Biochemist: What surface does the binder cover on this target, a bacterial transcriptional regulator?
Target sequence: MALTSDFKKTIRDRAQNDKSFRQALLIEAVSELLADNLDVAKSLLRDYINATIAFEPLAKKIHKNSKSLQRMFSKSGNPTAESLFSVISVLQEAEGIKLTVSVAH
Starting binder, a 77-residue minibinder: STEGLLEAIQEKYEYLKEYGTKKGIGEYAAYALKKVNQMFAEMDKNPADSEEDEKRQAKHMAKALVLIKKLIIMAEQ

Backbone model:
């Protein structure tokens, strides 16, 4: 029996089967955006999207080309604020949560 | 599983530790592993027996993943 698996597959499997982990991924992705860590945020969002809705249905829902959306969220991509907020809005709705902000001192 | 996720993180840490020695990133990788181990030790000490416990553990796992992703991105720069 394999005791280890590909890192990306392990993360994807957990996100598919653990709602609390999916929600935590989404929370951390938004938190990283607020901290100006776009590369980390994109990586977390890709993990979430690939484990849940997938890019093609997501792109259709926000009226964008799927390959263009995937490229925007790739390592070298630079998504617009419009695209980021549209994606986050759809993911919040799909997960059934409402993200809010508070001040930490 | 928690064991499977921990093993995946350990493998990435060992890779970054070797690379970090060449680029000075090894101290950051050691810090990240220390933080991950502390998070999992706290989870073992306070096992999840409610929905709130499960949410807390999921938050810790997501934060551990964030640390590893930051190190991977740093190593690729």
């Amino acid at each position: 029996m394999a005791l280890t698996s590909d890192f990306k597959k392990t993360i994807r499997d957990r996100a598919q089967n653990d709602k609390s982990f999916r929600q935590a991924l989404l929370i951390e992705a938004v938190s990283e955006l607020l901290a100006d860590n776009l590369d980390v945020a994109k990586s977390l969002l890709r993990d979430y999207i690939n484990a849940t809705i997938a890019f093609e249905p997501l792109a259709k829902k926000i009226h964008k080309n799927s390959k263009s959306l995937q490229r925007m969220f790739s390592k070298s991509g630079n998504p617009t604020a419009e695209s980021l907020f549209s994606v986050i809005s759809v993911l919040q709705e799909a997960e059934g949560i409402k993200l809010t902000v508070s001040v930490a001192h | 599983s928690t064991e499977g996720l921990l093993e995946a993180i350990q493998e990435k840490y060992e890779y970054l530790k070797e690379y970090g020695t060449k680029k000075g990133i090894g101290e950051y990788a050691a810090y990240a592993l220390k933080k991950v181990n502390q998070m999992f030790a706290e989870m073992d000490k306070n096992p999840a027996d409610s929905e709130e416990d499960e949410k807390r553990q999921a938050k810790h796992m997501a934060k551990a993943l964030v640390l590893i992703k930051k190190l991977i991105i740093m190593a690729e720069q």

Structural biologist: A mostly helical face, with hydrophobic F7, I11, F21, A24, V40 and L44 alongside charged R14, E28, E32 and D47. The binder meets it with helix 3 and part of helix 1. All structures here are models, so every effect on binding is a prediction, not a measurement.

Biochemist: The first trial changes the binder's L to S at position 5, E to L at position 11 and E to N at position 76. L5 rests on target T10, E11 has no steady contact, and E76 forms a salt bridge with target K75. What happens?

Structural biologist: The variant is level with the start by the score. S5 and L11 make no lasting contact and N76 only grazes K75, so the lost interactions seem dispensable.

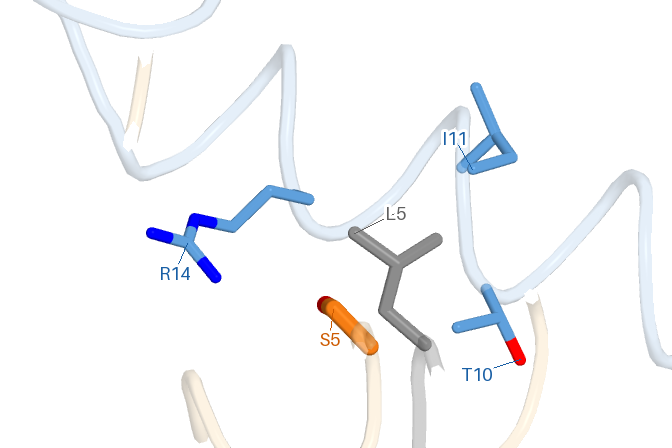
L to S at binder position 5 near target T10, I11 and R14, with the old side chain gray, the new one orange and target residues blue. In every panel, a dashed line is a polar contact in that particular model; the discussion ignores those that don't recur across predictions.

Biochemist: What about A to L at position 8, in helix 1, where alanine lies against target F7 and T10?

Structural biologist: It is computed to be neutral. L8 touches the same residues while binder L5 loses T10, so the extra bulk may just trade one contact for another.

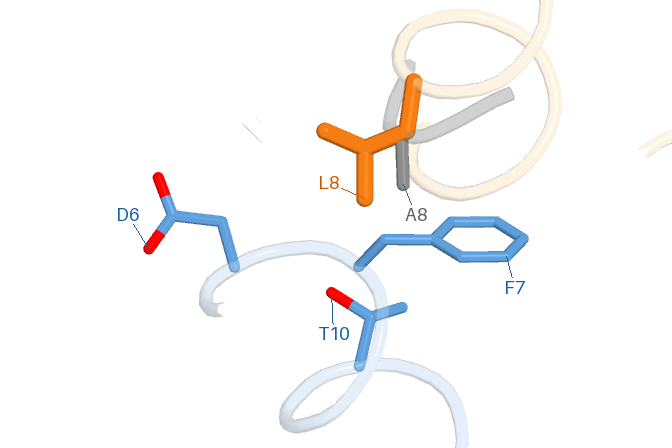
A to L at position 8, with target D6, F7 and T10.

Biochemist: Next come S to Q at position 1, V to E at position 66 and I to L at position 68. S1 brushes target R14, V66 sits against E28, E32 and L44, and I68 against F7.

Structural biologist: That variant is expected to be a far weaker binder, and it cannot be placed reliably on the target. I suspect E66, which would put a negative charge beside two glutamates and a leucine, but the mutations are not separated.

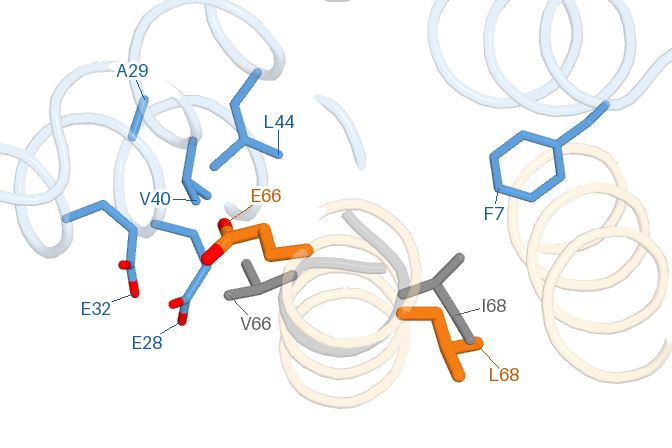
V to E at position 66 and I to L at position 68, laid onto the earlier pose, with target F7, E28, E32 and L44.

Biochemist: And M to S at position 61? The methionine, in helix 3, lies on target R14 and F21.

Structural biologist: Predicted binding is essentially unchanged. S61 hydrogen-bonds to R14 and still touches F21, while binder L5 reaches F21 and I9 reaches F7. These may offset the lost bulk.

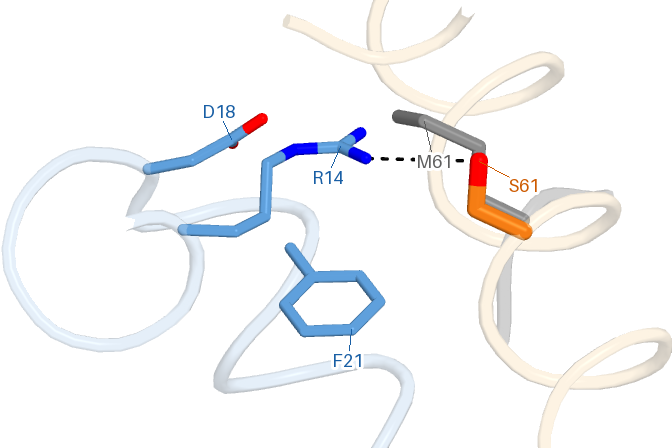
M to S at position 61, with target R14, D18 and F21.

Biochemist: How does E to H at position 76 fare, given the glutamate's pairing with target K75?

Structural biologist: It ties by the score. H76 hardly reaches K75, and binder L5 picks up F21. The salt bridge seems to contribute little.

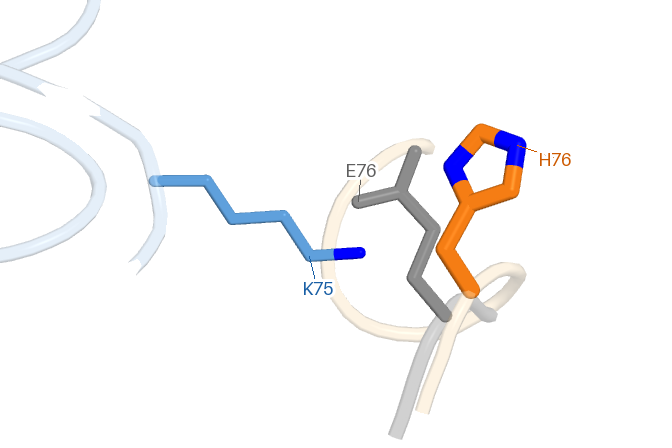
E to H at position 76, with target K75.

Biochemist: And E to K at position 76, reversing the charge that faces K75?

Structural biologist: Also computed to be neutral, although like charges now sit close together. Near the binder's end, water probably screens them.

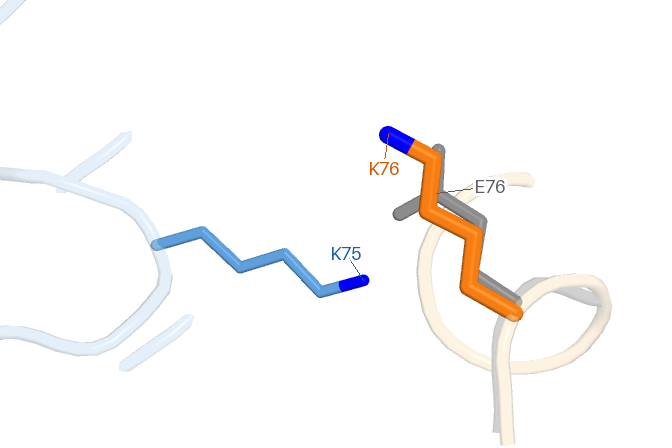
E to K at position 76, with target K75.

Biochemist: Now K to E at position 12, K to E at position 55 and A to S at position 58. K12 rests on target F7, K55 grazes S20, and A58 lies on S20 and F21.

Structural biologist: The variant is expected to bind about as well as the start, which remains the current lead. E12 touches L3 and F7 and hydrogen-bonds to T4, E55 settles on S20, and S58 adds hydrogen bonds to R14 and D18. Such bonds may only repay the cost of shedding water.

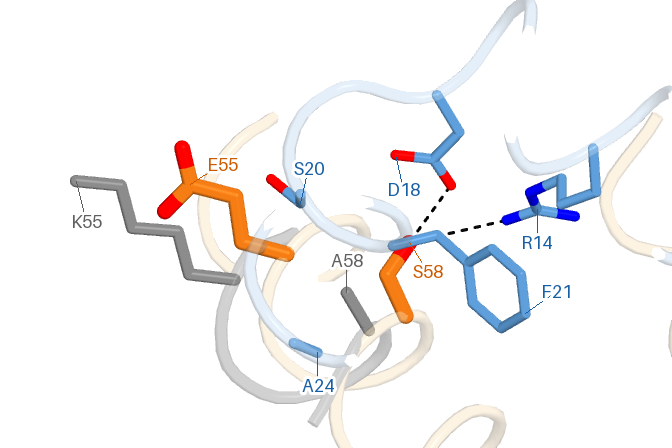
A to S at position 58 and K to E at position 55, with target R14, D18, S20 and F21.

Biochemist: Another trial combines E to A at position 11, I to F at position 73 and E to Q at position 76. E11 has no steady partner, I73 sits on target D39 and V40, and E76 pairs with K75.

Structural biologist: It is inferior by the score. The binder docks differently, with F73 on F21, A24, L25 and E28, and neither A11 nor Q76 in steady contact. Since the other two positions have tolerated changes, the bulky ring is the likeliest cause, though it is not isolated.

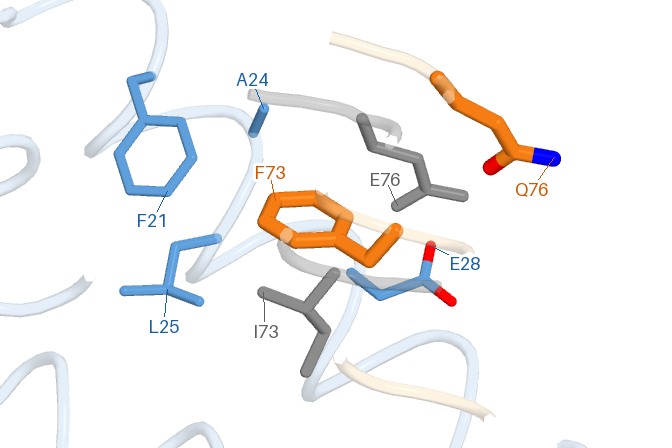
I to F at position 73 and E to Q at position 76, with the old binder laid onto the new pose beside target F21, A24, L25 and E28.

Biochemist: What about E to K at position 51, E to Q at position 54 and A to I at position 62, all in helix 3? E51 has no steady contact, E54 skims target S20, and A62 rests on A24.

Structural biologist: This is expected to be a far stronger binder, and it becomes the current lead with all three mutations. I62 spreads over F21, A24, L25 and E28, while K51 stays free and Q54 still skims S20. The pose shifts: binder L33, in helix 2, gains D6, F7 and T10, while L5 loses T10, A58 loses F21 and M61 loses R14. Removing negative charge might help near a target face with many acidic residues, but no single mutation can take the credit.

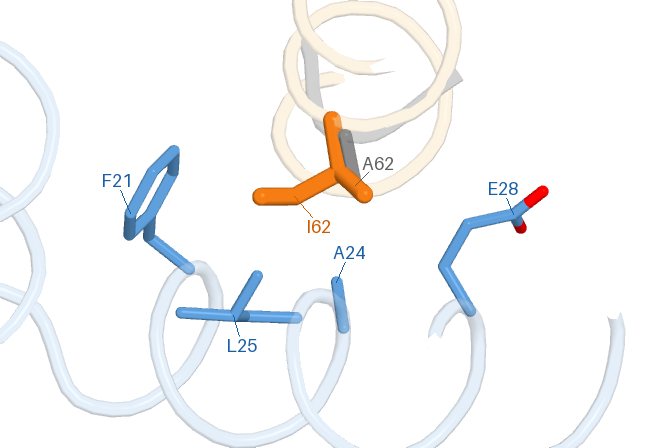
A to I at position 62, with target F21, A24, L25 and E28.

Biochemist: From there, how does I to K at position 62 do, on that patch of F21, A24, L25 and E28?

Structural biologist: It is computed to be strongly unfavorable. K62 forms a salt bridge with E28 but loses L25, and binder K63 loses its own bridge to E28. The lysine probably brings charge into a largely hydrophobic spot merely to take its neighbor's partner.

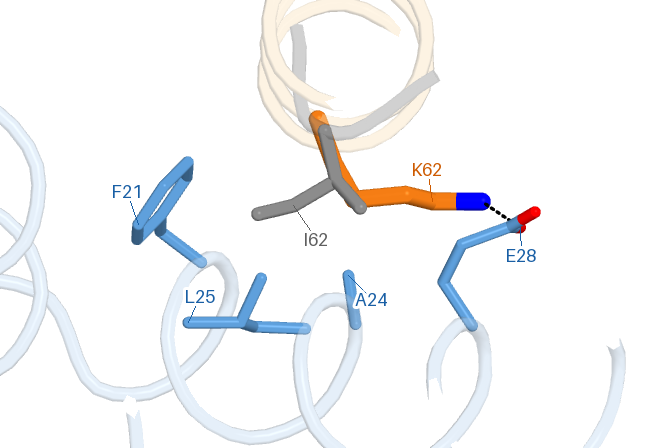
I to K at position 62, with target F21, A24, L25 and E28.

Biochemist: Next are F to H at position 40, A to I at position 58 and I to W at position 62. F40, in helix 2, covers target T10, R14 and F21, A58 touches S20, and I62 sits on the patch around A24.

Structural biologist: The variant is far inferior by the score. W62 lies on F21, A24 and L25 and hydrogen-bonds to the F21 backbone, but H40 and I58 only brush the target, and binder V66 loses L44. The larger side chains may prop helix 3 away from the surface.

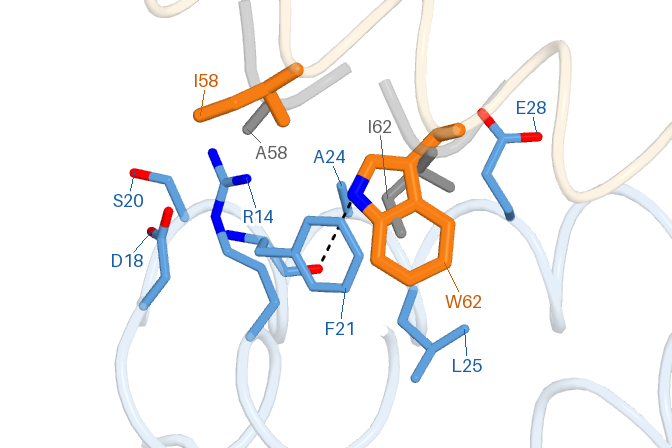
I to W at position 62 and A to I at position 58, with target S20, F21, A24 and L25.

Biochemist: And K to H at position 70? The lysine forms a salt bridge with target E32 and leans on V40.

Structural biologist: That is computed to be favorable, and H70 joins the current lead. It hydrogen-bonds to E32 and nestles against E32, N37 and V40, while binder I73 regains D39. A compact polar ring may fit this mixed surface better than a flexible lysine.

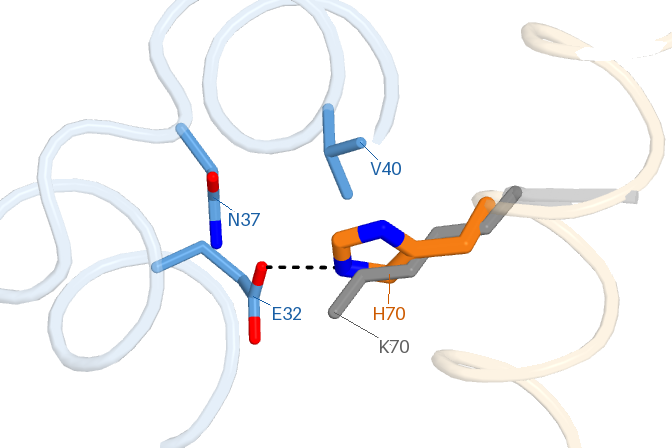
K to H at position 70, with target E32, N37 and V40.

Biochemist: Now F to W at position 40, V to S at position 66 and K to L at position 69. F40 lies on target T10, R14 and F21, and V66 on E28, E32 and L44. K69 runs along F7, S43 and L44, hydrogen-bonding to S43 and pairing with D47.

Structural biologist: Expect a much weaker binder, with no dependable docking arrangement in the model. Serine offers L44 little hydrophobic surface, and leucine cannot make the lysine's polar bonds. Either, or the larger W40, could be responsible.

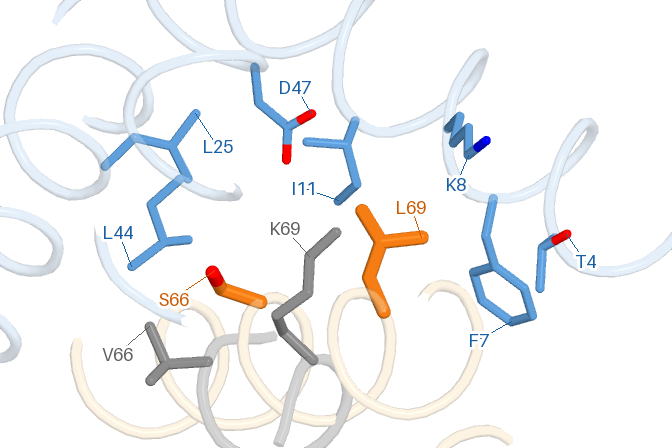
K to L at position 69 and V to S at position 66, with target F7, L44 and D47.

Biochemist: What about I to V at position 73, over target D39 and V40?

Structural biologist: It is inferior by the score. V73 touches the same residues, so the contacts do not explain it. Perhaps the shorter side chain fills the space less well.

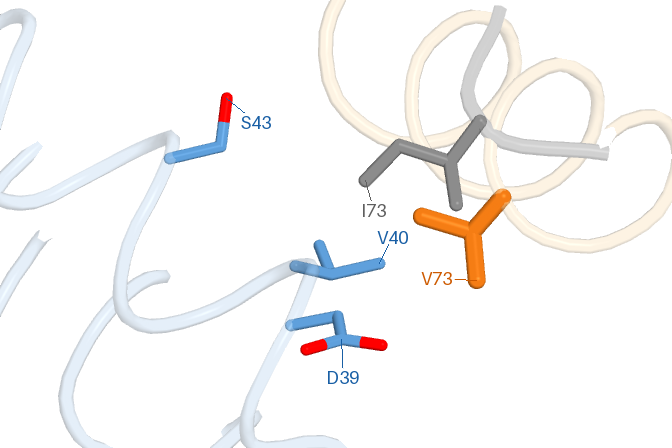
I to V at position 73, with target D39, V40 and S43.

Biochemist: And I to A at position 62, where isoleucine covers target F21, A24, L25 and E28?

Structural biologist: The result is expected to be a stronger binder and becomes the current lead. A62 touches just A24 and E28, but binder M61 gains F21 and binder N37 packs against T10. A small residue may let the helices settle closer. It also suggests that the earlier large gain came from position 51, position 54 or both.

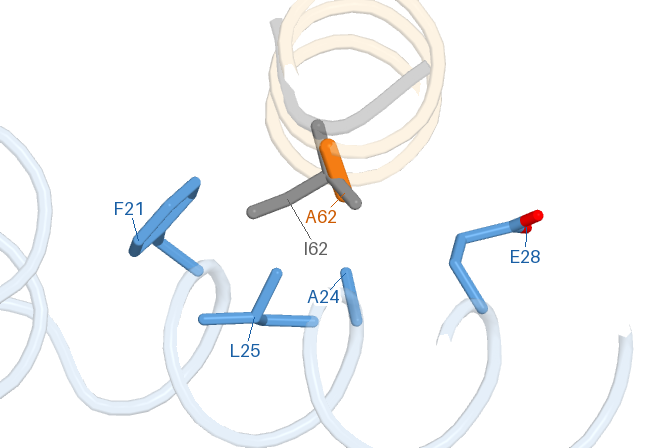
I to A at position 62, with target F21, A24, L25 and E28.

Biochemist: How about F to H at position 40 alone, where the ring meets target T10, R14 and F21?

Structural biologist: It is computed to be neutral and is not kept. H40 retains only R14, so the other contacts seem expendable. That points toward positions 58 and 62 in the earlier trial containing H40, although the background differs.

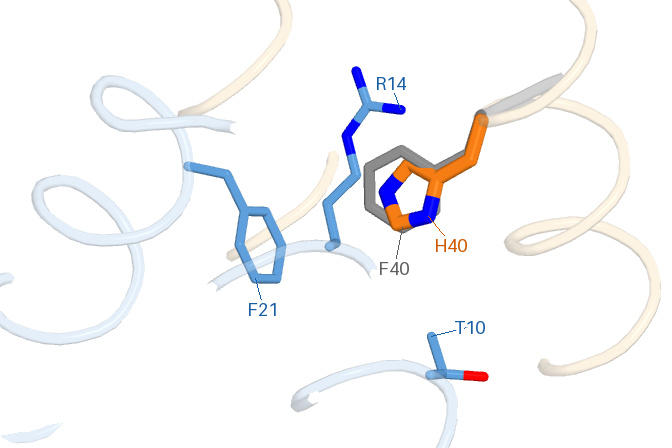
F to H at position 40, with target T10, R14 and F21.

Biochemist: And G to D at position 26, in helix 2, where glycine just grazes target L3?

Structural biologist: That is computed to be unfavorable. D26 finds no steady partner. Binder A30 gains M1 and F40 gains F7 and I11, but L33 loses D6 and T10, and binder N37 loses its hydrogen bond to T10. The aspartate may act indirectly, by repositioning helix 2.

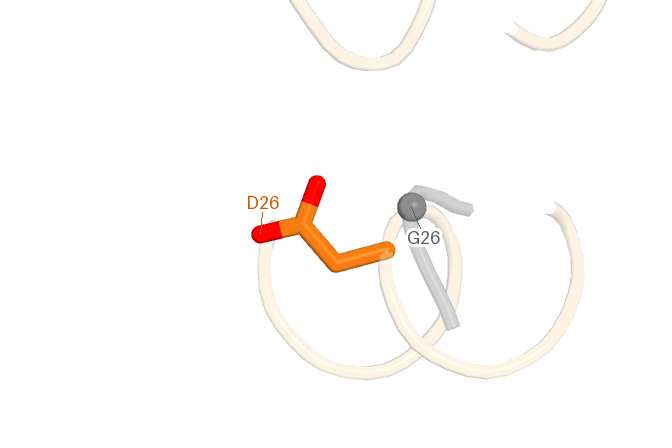
G to D at position 26, with the old binder laid onto the new pose and no target residue close enough to draw.

Biochemist: Which design is best overall?

Structural biologist: The one carrying E to K at position 51, E to Q at position 54 and K to H at position 70, with alanine restored at 62. It is far superior to the start by the score, and its interface is predicted with confidence.
Final sequence: STEGLLEAIQEKYEYLKEYGTKKGIGEYAAYALKKVNQMFAEMDKNPADSKEDQKRQAKHMAKALVLIKHLIIMAEQ

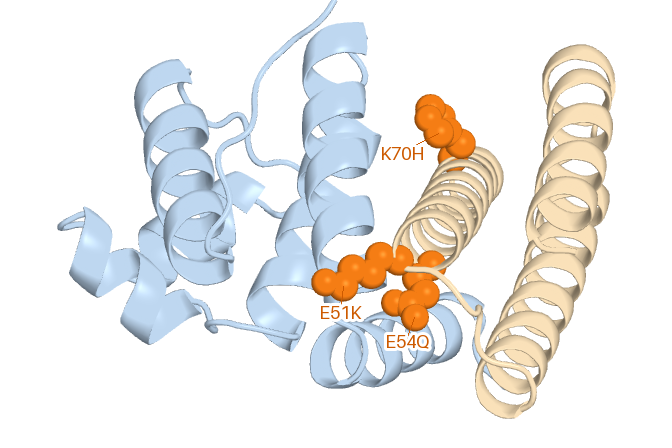
The final complex, with the target pale blue, the binder pale orange and side chains that differ from the start as orange spheres.

Biochemist: So what does this target want from a binder?

Structural biologist: The predictions favor hydrophobic packing flanked by well-placed polar groups. On helix 3, binder L65, I68 and I72 cover target F7, V66 meets L44, and I73 sits on V40. K63 pairs with E28, K69 with S43 and D47, and H70 with E32. On helix 2, L33 covers F7 and T10, N37 hydrogen-bonds to T10, and D44 pairs with R14. Many of these are never varied alone, so their roles rest on the modeled contacts.

The predictions also favor alanine at 62, histidine over lysine at 70, isoleucine over valine at 73, glycine over aspartate at 26, and K51 with Q54 over two glutamates. Positions 8, 40, 61 and 76 tolerate some change. Avoid lysine at 62, and be wary of bulk at 58, 62 or 73, polar residues at 66 and losing K69, though those warnings come mostly from combined mutations.